Reading an Interface: A Nanobody Against a Trifolium Inhibitor Protein

The target is a cell wall/vacuolar inhibitor of fructosidase 1-like protein from Trifolium (clover), and the sequence shown may be one domain of it. Proteins of this family restrain enzymes that split sucrose.

Target sequence: MFRIMKDKAFDTKGKIDTLISDILPRDPFVPKAPLVECNDLYESIIVADVTRAINALQGSPDLKLAESCANDANNKANICELKFKNGDSPLTDDNSDMNDAAKLAAAIVRVSNH

The binder is a nanobody, a single antibody domain that reaches its target mainly through three loops, CDR1 to CDR3. Residue numbers run sequentially along each chain shown.

Starting binder sequence: QVQLVESGGGLVQAGASLRLSCAASGSISDDNIKGVGWYRQAPGKQRELVAAIYPKVRYTNYADSVKGRFTISRDRAKNMVYLQMNSLKPEDTAVYYCNFRYSSGGSEYDSWGQGTQVTVSS

Co-folded model of the target and the binder:
């Protein structure tokens, strides 16, 4: 349920790390400030949303909290994409995949919460 | 180590097209490639980035001055890197260099070709 969301969040964080460490120092046309903001946002997705949602589903599951975490991850991916000027985001596909994973996780939790 | 040979430069009129080629002597896994690109250096100026491919992160980027006119591409099977240059302007006049940045055996390498001259007359 939240494994796809977890995997995409970690994959995207790894891509941002590579862009900042390997590419940004040598490519002056890569937008630095949005990448740094997205780095912080994806760290927050991993710690405050993915980890918290997985913990919320253990024992007596808190389905409402798990859904809130998925929706928050979706929002943070949207905020990351919006930091870039039109057409200059290196993360458009990654943010879209994060949205899809978070929406799927939220939908599954919603169905389970009858 | 990877060796690079550029070709395809020449003298053309403004508005013309050229395709630069870069032949690489070995292959490196995309996971080890930090960047593949074209740089240029005009007389009295610093060498500047024109276009780059970053295969590890599936990202391609261009200098603002060439965006929409130039296209970088790779043929992995032929170990080639290309720069298609359309709508050439006199300010595109420079020596164009292929660059391949990569890791191998725990070391990092920054390989350059000899350069190919592009001259655009008005």
């Amino acid at each position: 349920m939240f494994r796809i969301m977890k995997d995409k969040a970690f994959d995207t964080k790894g891509k941002i790390d590579t862009l900042i460490s390997d590419i940004l120092p040598r490519d002056p046309f890569v937008p630095k400030a949005p990448l740094v903001e997205c780095n912080d946002l994806y760290e927050s997705i991993i710690v405050a949303d993915v980890t918290r949602a997985i913990n919320a589903l253990q024992g007596s599951p808190d389905l409402k909290l798990a859904e809130s975490c998925a929706n928050d991850a979706n929002n943070k991916a949207n905020i990351c994409e919006l930091k870039f000027k039109n057409g200059d985001s290196p993360l458009t596909d990654d943010n879209s995949d994060m949205n899809d994973a978070a929406k799927l996780a939220a939908a599954i939790v919603r169905v389970s919460n009858h | 180590q990877v060796q690079l040979v550029e070709s395809g430069g020449g003298l053309v009129q403004a508005g013309a097209s050229l395709r630069l080629s870069c032949a690489a002597s070995g292959s490196i896994s995309d996971d080890n490639i930090k960047g593949v690109g074209w740089y240029r250096q005009a007389p009295g100026k610093q060498r500047e980035l024109v276009a780059a491919i970053y295969p590890k992160v599936r990202y391609t980027n261009y200098a603002d001055s060439v965006k929409g006119r130039f296209t970088i591409s790779r043929d992995r099977a032929k170990n080639m890197v290309y720069l298609q240059m359309n709508s050439l302007k006199p300010e595109d006049t420079a020596v164009y260099y292929c660059n391949f940045r990569y890791s191998s055996g725990g070391s990092e390498y920054d390989s350059w070709g000899q350069g190919t001259q592009v001259t655009v007359s008005s």

The site on the target combines helix residues (K8, K15, T18, L19, D22, I23, R26, D94) with loop residues (D27, P28, F29, V30, P31, D88, S89, P90). It therefore offers positive charges, negative charges and greasy patches close together. In the starting model, binder K34 pairs with target D22, binder D110 pairs with target R26, and binder Y54 and V57 lie against the helix.

Structures and outcomes alike are computed, not measured: each mutant is modelled with the target and judged on its predicted interface. Each one is built from the running best, which at first is the starting binder.

Problem: Does the double substitution Y to F at position 59 (CDR2) and D to P at position 110 (CDR3) make this binder a weaker predicted binder of the target?

Solution: Yes, much weaker by prediction, so the running best stays as it is. Y59 rests on target P90 and D110 forms a salt bridge with target R26, but the mutant has no reliable modelled placement. Proline cannot supply D110's negative charge, which may matter, though the pair doesn't show which substitution does the harm.

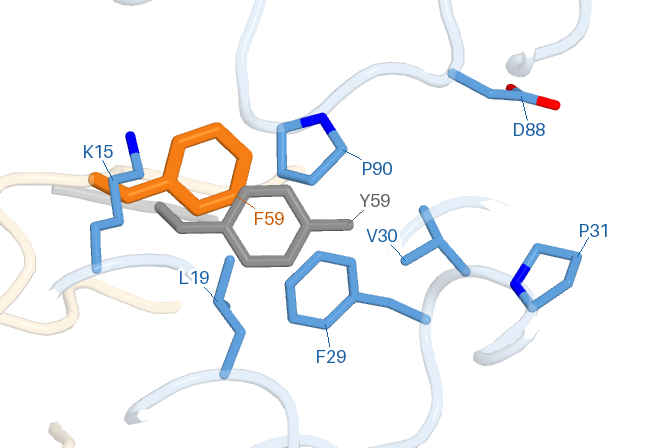
Y59F on the binder, with the old side chain in gray, the new one in orange, and target residues K15, L19, F29, V30, P31, D88 and P90 in blue. Dashes in these pictures mark polar contacts in a single prediction; some don't hold up in repeat predictions, and the text doesn't count them.

Problem: What does Y to M at position 59 do to predicted binding?

Solution: It strengthens it, and this mutant becomes the running best. The side chain leaves target P90 and settles against target K15 and F29. Methionine is flexible and nonpolar, which probably lets it fit against the greasy parts of both residues.

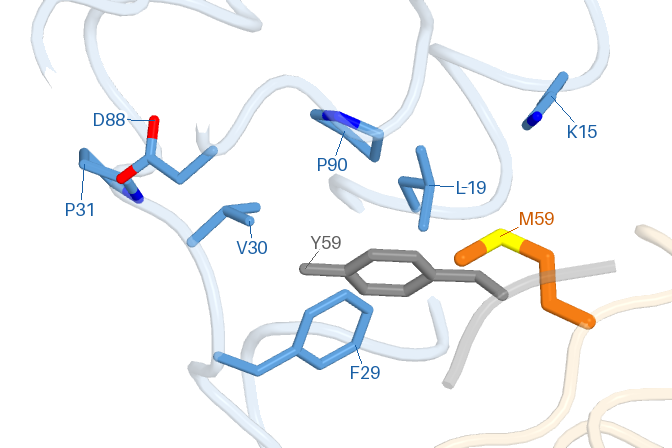
Y59M on the binder, near target residues K15, L19, F29, V30, P31, D88 and P90.

Problem: Could you possibly give me your verdict on M to W at position 59 with Y to R at position 109 (CDR3): a help, a hindrance, or neither for predicted binding?

Solution: A hindrance, and a large one in the prediction; the running best is kept. W59 touches target L19, F29 and P90, while position 109 has no lasting contact before or after. Elsewhere, binder K34 loses its salt bridge with target D22 and binder Y39 loses its contact with target D27. Those losses fit the result, but the pair leaves their cause open.

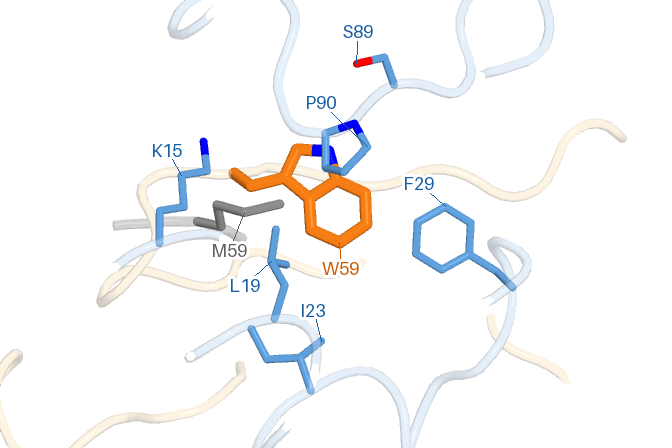
M59W on the binder, near target residues K15, L19, I23, F29, S89 and P90.

Problem: Is the D to E variant at position 110 predicted to strengthen or weaken binding to the target?

Solution: Predicted to weaken it, so the running best is unchanged. E110 keeps the salt bridge with target R26, but binder N99 loses its hydrogen bond to that same arginine, and binder E108 now sits near target D22, negative beside negative. Glutamate is one carbon longer than aspartate, and the extra length probably disturbs the neighbours.

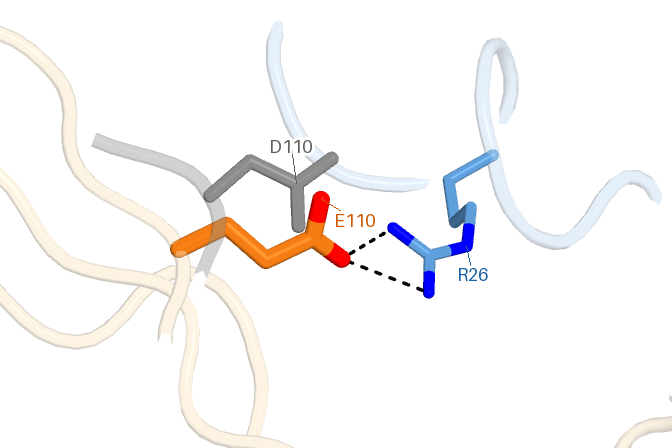
D110E on the binder, near target residue R26.

Problem: Does the variant with K to P at position 56 (CDR2) and R to N at position 101 (CDR3) show enhanced predicted affinity over the running best?

Solution: Yes, enhanced, and it becomes the running best. R101 hydrogen-bonds to the backbone of target D22 but also sits by target R26, positive beside positive; N101 still rests on R26 without that charge. K56 makes only marginal contact, and P56 makes none that lasts. The whole pose shifts: binder V57 gains target L19, binder N61 gains a hydrogen bond to target D27, and M59 now lies on target L19 and P90. Relief of the charge clash is a likely contributor, but the two substitutions aren't separated.

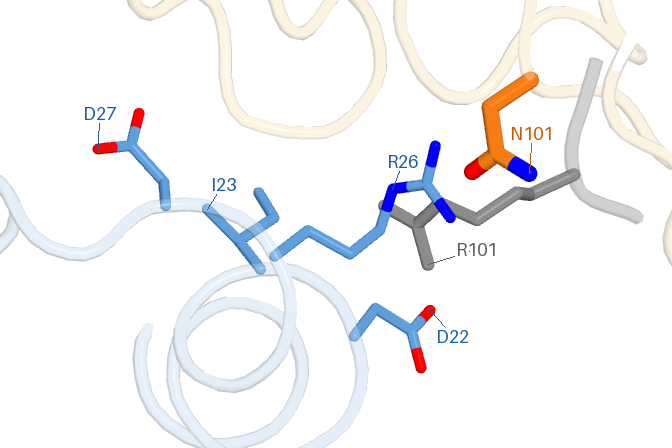
R101N on the binder, near target residues D22, I23, R26 and D27.

Problem: Does V to P at position 57 (CDR2) make this binder a weaker predicted binder of the target?

Solution: Yes, far weaker in the prediction, and the running best stands. V57 hydrogen-bonds through its backbone to target K15 and nestles among K15, T18, L19 and I23. With proline, the model finds no dependable placement. Proline stiffens the chain and limits backbone hydrogen bonding, a plausible reason for the failure.

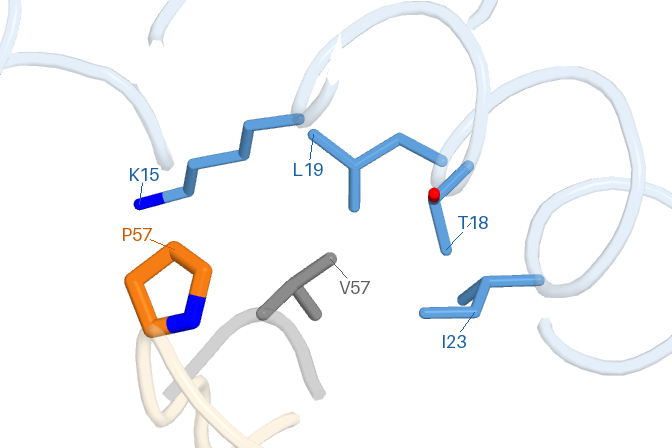
V57P laid onto the earlier design's pose, near target residues K15, T18, L19 and I23.

Problem: What does D to E at position 110, now in the newer background, do to predicted binding?

Solution: It weakens it, this time by a large margin, and the running best is retained. The salt bridge with target R26 again survives, while binder K34 loses its own with target D22. As before, the right charge seems not to be enough when the side chain is longer.

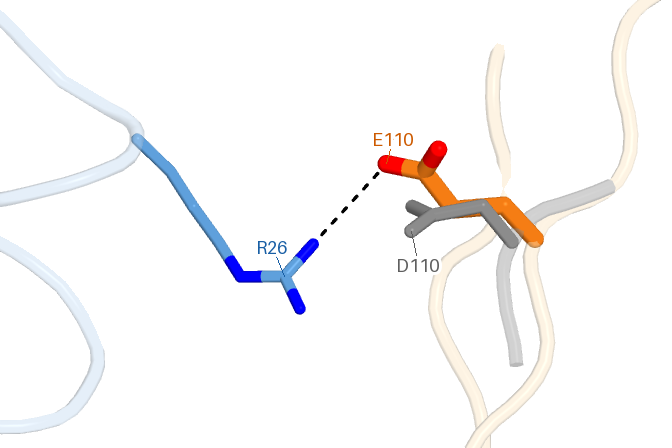
D110E on the binder in the newer background, near target residue R26.

Problem: Could you possibly give me your verdict on Y to M at position 54 (CDR2) with E to L at position 108 (CDR3): a help, a hindrance, or neither for predicted binding?

Solution: A hindrance, predicted to be severe; the running best holds. Y54 lies on target I23 and D27 and hydrogen-bonds to D27, while E108 only grazes target R26. The mutant's modelled pose can't be trusted. Methionine lacks tyrosine's hydroxyl and leucine lacks glutamate's charge, so either loss could contribute.

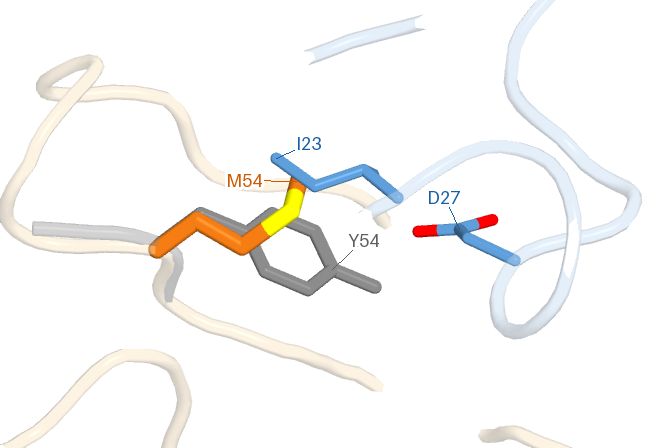
Y54M laid onto the earlier design's pose, near target residues I23 and D27.

Problem: Is the V to Q variant at position 57 predicted to strengthen or weaken binding to the target?

Solution: Predicted to weaken it greatly, so the running best remains. Q57 keeps every contact V57 makes, including the backbone hydrogen bond to target K15; the one recorded loss is the salt bridge between binder K34 and target D22. That hardly explains so large a drop. Glutamine's polar side chain may simply suit this partly greasy spot less well.

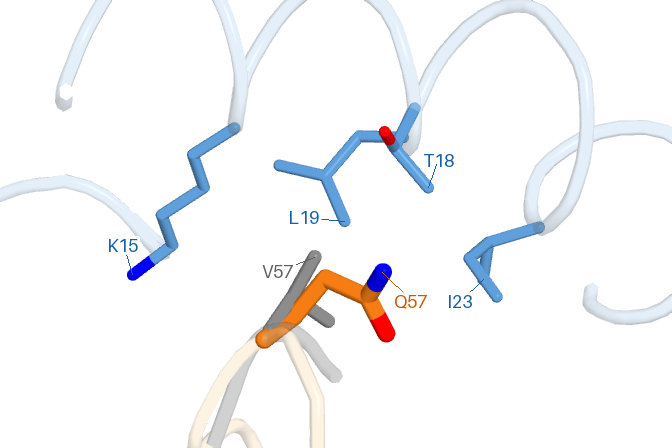
V57Q on the binder, near target residues K15, T18, L19 and I23.

Problem: Does the variant with M to A at position 59 and N to S at position 101 show enhanced predicted affinity over the running best?

Solution: No, greatly diminished, and the running best is kept. M59 covers target L19 and P90, and N101 rests on target R26; the mutant has no pose firm enough to read. Alanine is too short to cover what methionine covers, a possible cause, but serine changes at the same time.

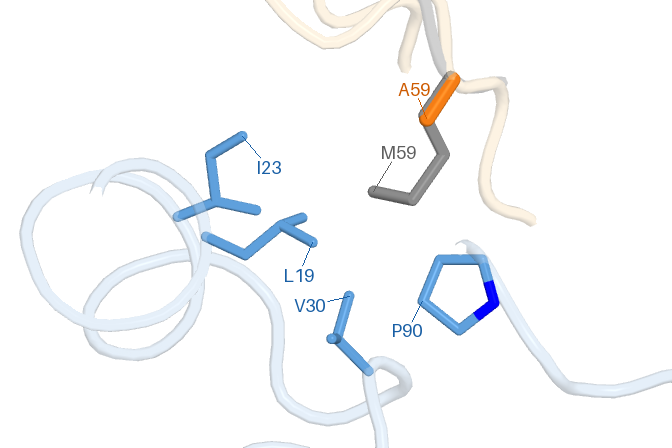
M59A laid onto the earlier design's pose, near target residues L19, I23, V30 and P90.

Problem: Does Y to V at position 54 make this binder a weaker predicted binder of the target?

Solution: Yes, far weaker by prediction, and the running best does not change. Here the substitution stands alone, and the modelled pose is again unreliable. Valine has neither the ring that rests on target I23 and D27 nor the hydroxyl that can hydrogen-bond, so losing both probably hurts.

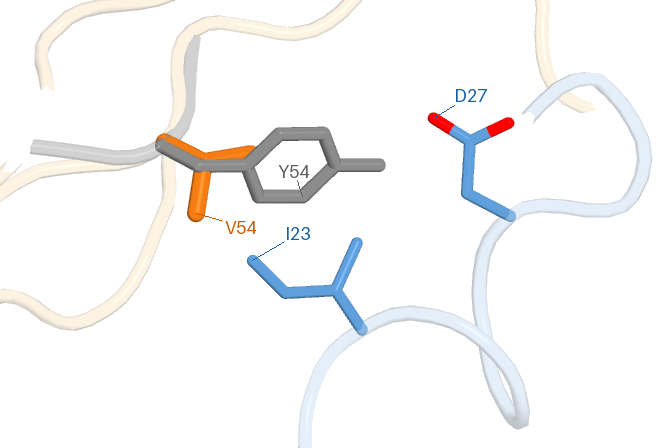
Y54V laid onto the earlier design's pose, near target residues I23 and D27.

Problem: What does K to Q at position 34 (CDR1) do to predicted binding?

Solution: It weakens it, and the running best stays. K34 forms a salt bridge with target D22, whereas Q34 makes no lasting contact. Glutamine is uncharged, so the lost attraction is the likely reason.

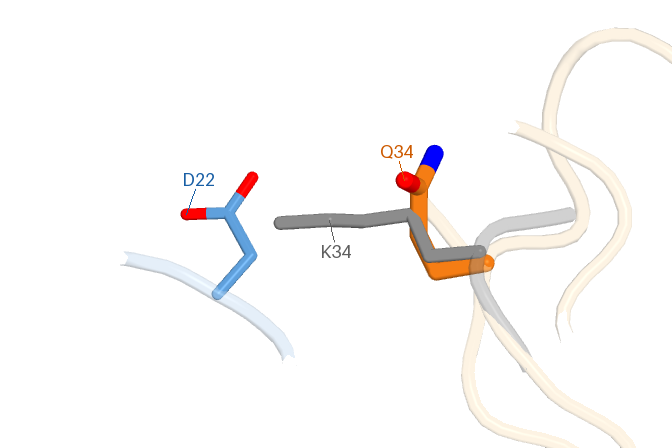
K34Q on the binder, near target residue D22.

Problem: Could you possibly give me your verdict on K to N at position 34 with M to W at position 59: a help, a hindrance, or neither for predicted binding?

Solution: Neither, really; predicted binding is about level, and the running best is not replaced. N34 gives up the salt bridge with target D22. W59 keeps target L19 and P90 and adds V30 and P31, while binder K67 gains a salt bridge with target D88. Gains and losses may cancel, though this pair alone can't prove it.

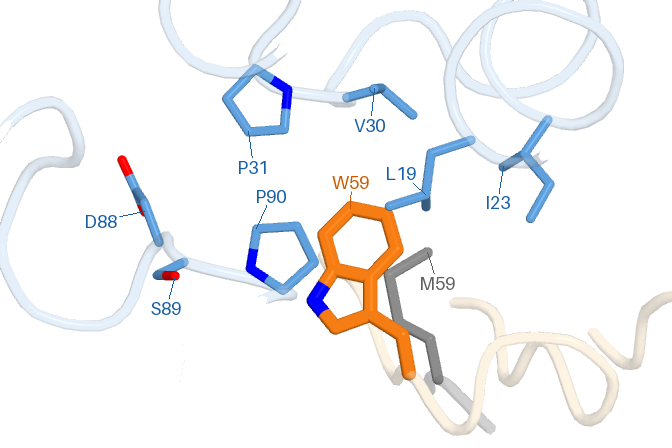
M59W on the binder, from the mutant that also carries K34N, near target residues L19, I23, V30, P31, D88, S89 and P90.

Problem: Is the variant with Y to F at position 54 and D to Y at position 110 predicted to strengthen or weaken binding to the target?

Solution: Predicted to weaken it severely, leaving the running best in place. No trustworthy pose emerges. Phenylalanine keeps the ring but drops the hydroxyl that bonds to target D27, and tyrosine drops the charge that pairs with target R26. Either could be responsible.

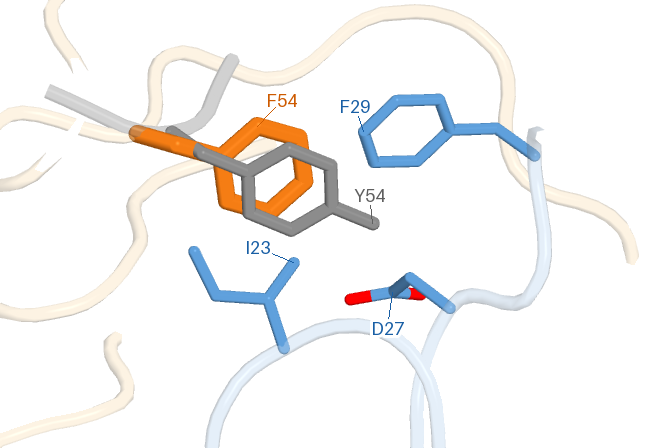
Y54F on the binder, near target residues I23, D27 and F29.

Problem: Does the M to W variant at position 59, with nothing else changed, show enhanced predicted affinity over the running best?

Solution: Yes, enhanced, and it becomes the running best. W59 spans target L19, V30, P31 and P90, and binder K67 pairs with target D88, although the K34 salt bridge with target D22 disappears. Tryptophan's broad aromatic surface probably suits this greasy patch of leucine, valine and prolines.

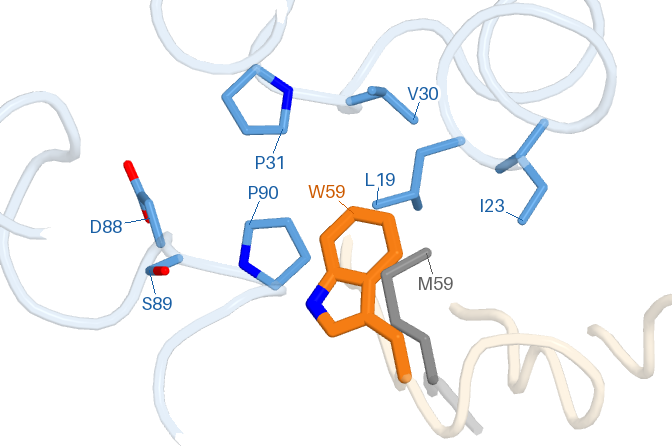
M59W on the binder as a single substitution, near target residues L19, I23, V30, P31, D88, S89 and P90.

Problem: Does Y to M at position 54, this time alone, make this binder a weaker predicted binder of the target?

Solution: Yes, far weaker in the prediction, and the running best stands. The model again yields no dependable pose. Methionine is greasy enough for target I23 but has no hydroxyl for target D27, which may be the shortfall.

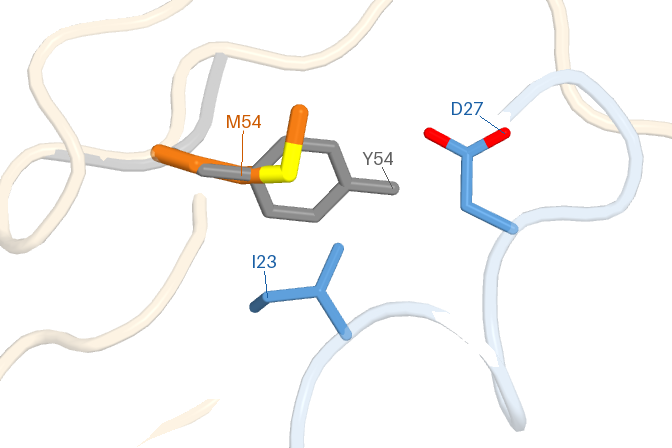
Y54M laid against target residues I23 and D27.

Problem: What does G to S at position 35 (CDR1) do to predicted binding?

Solution: Nothing notable; predicted binding holds steady and the running best is kept. G35 has no lasting contact, and S35 comes only marginally near target R26. So small a side chain probably adds too little to matter.

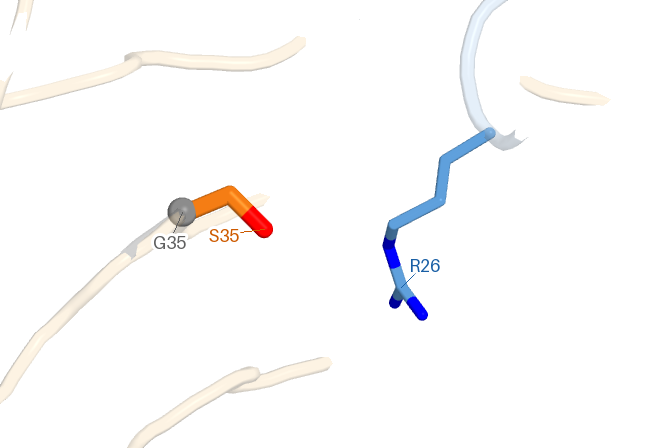
G35S on the binder, near target residue R26.

Problem: Could you possibly give me your verdict on V to I at position 36 (CDR1): a help, a hindrance, or neither for predicted binding?

Solution: Neither, really, by prediction, and the running best remains. Neither side chain has a lasting contact with the target, and the two are alike in character, so a flat result is unsurprising.

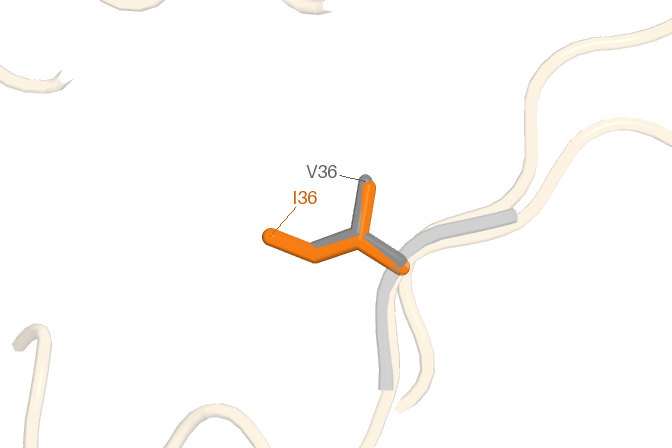
V36I on the binder, with no target residue close enough to be drawn.

The overall best is therefore the starting binder with K56P, Y59W and R101N, predicted to bind far better than the start, with a confidently modelled interface.

Final binder sequence: QVQLVESGGGLVQAGASLRLSCAASGSISDDNIKGVGWYRQAPGKQRELVAAIYPPVRWTNYADSVKGRFTISRDRAKNMVYLQMNSLKPEDTAVYYCNFNYSSGGSEYDSWGQGTQVTVSS

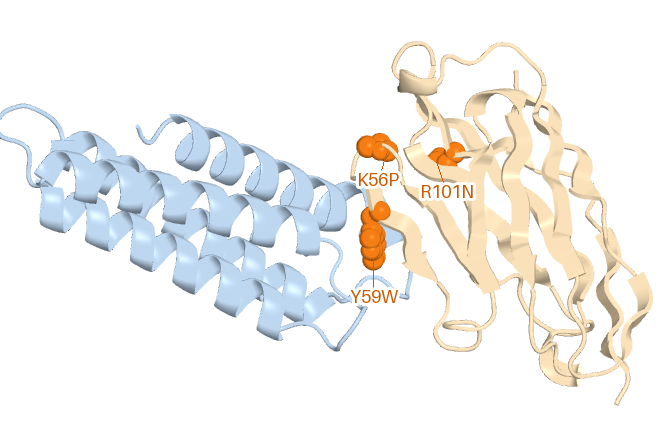
The whole final complex, with the target in pale blue, the binder in pale orange, and the side chains that differ from the start as orange spheres.

What does this target want from a binder? The predictions favor a broad, nonpolar side chain at position 59, over target L19, V30, P31 and P90: methionine improves on tyrosine, and tryptophan on methionine. Alanine and phenylalanine fail there only alongside other substitutions, so their own effects stay uncertain.

At position 54 they favor keeping tyrosine, which offers target I23 a ring and target D27 a hydrogen bond; valine and methionine each fail alone. At position 57 they favor valine, with both proline and glutamine to be avoided.

Facing target R26, they favor aspartate at position 110, since glutamate does worse in two backgrounds despite keeping the salt bridge. E108 also pairs with R26 in the final model, but its value is never tested alone. An extra positive charge near R26 looks unwise: replacing R101 with asparagine is part of an improvement, shared with K56P.

Lysine at position 34 is favored over glutamine. Its salt bridge with target D22 is absent from the final model, yet tryptophan at 59 brings a gain with K34 and none with N34, so keeping lysine looks prudent. Positions 35 and 36 tolerate the small changes tried, and offer little to gain from them.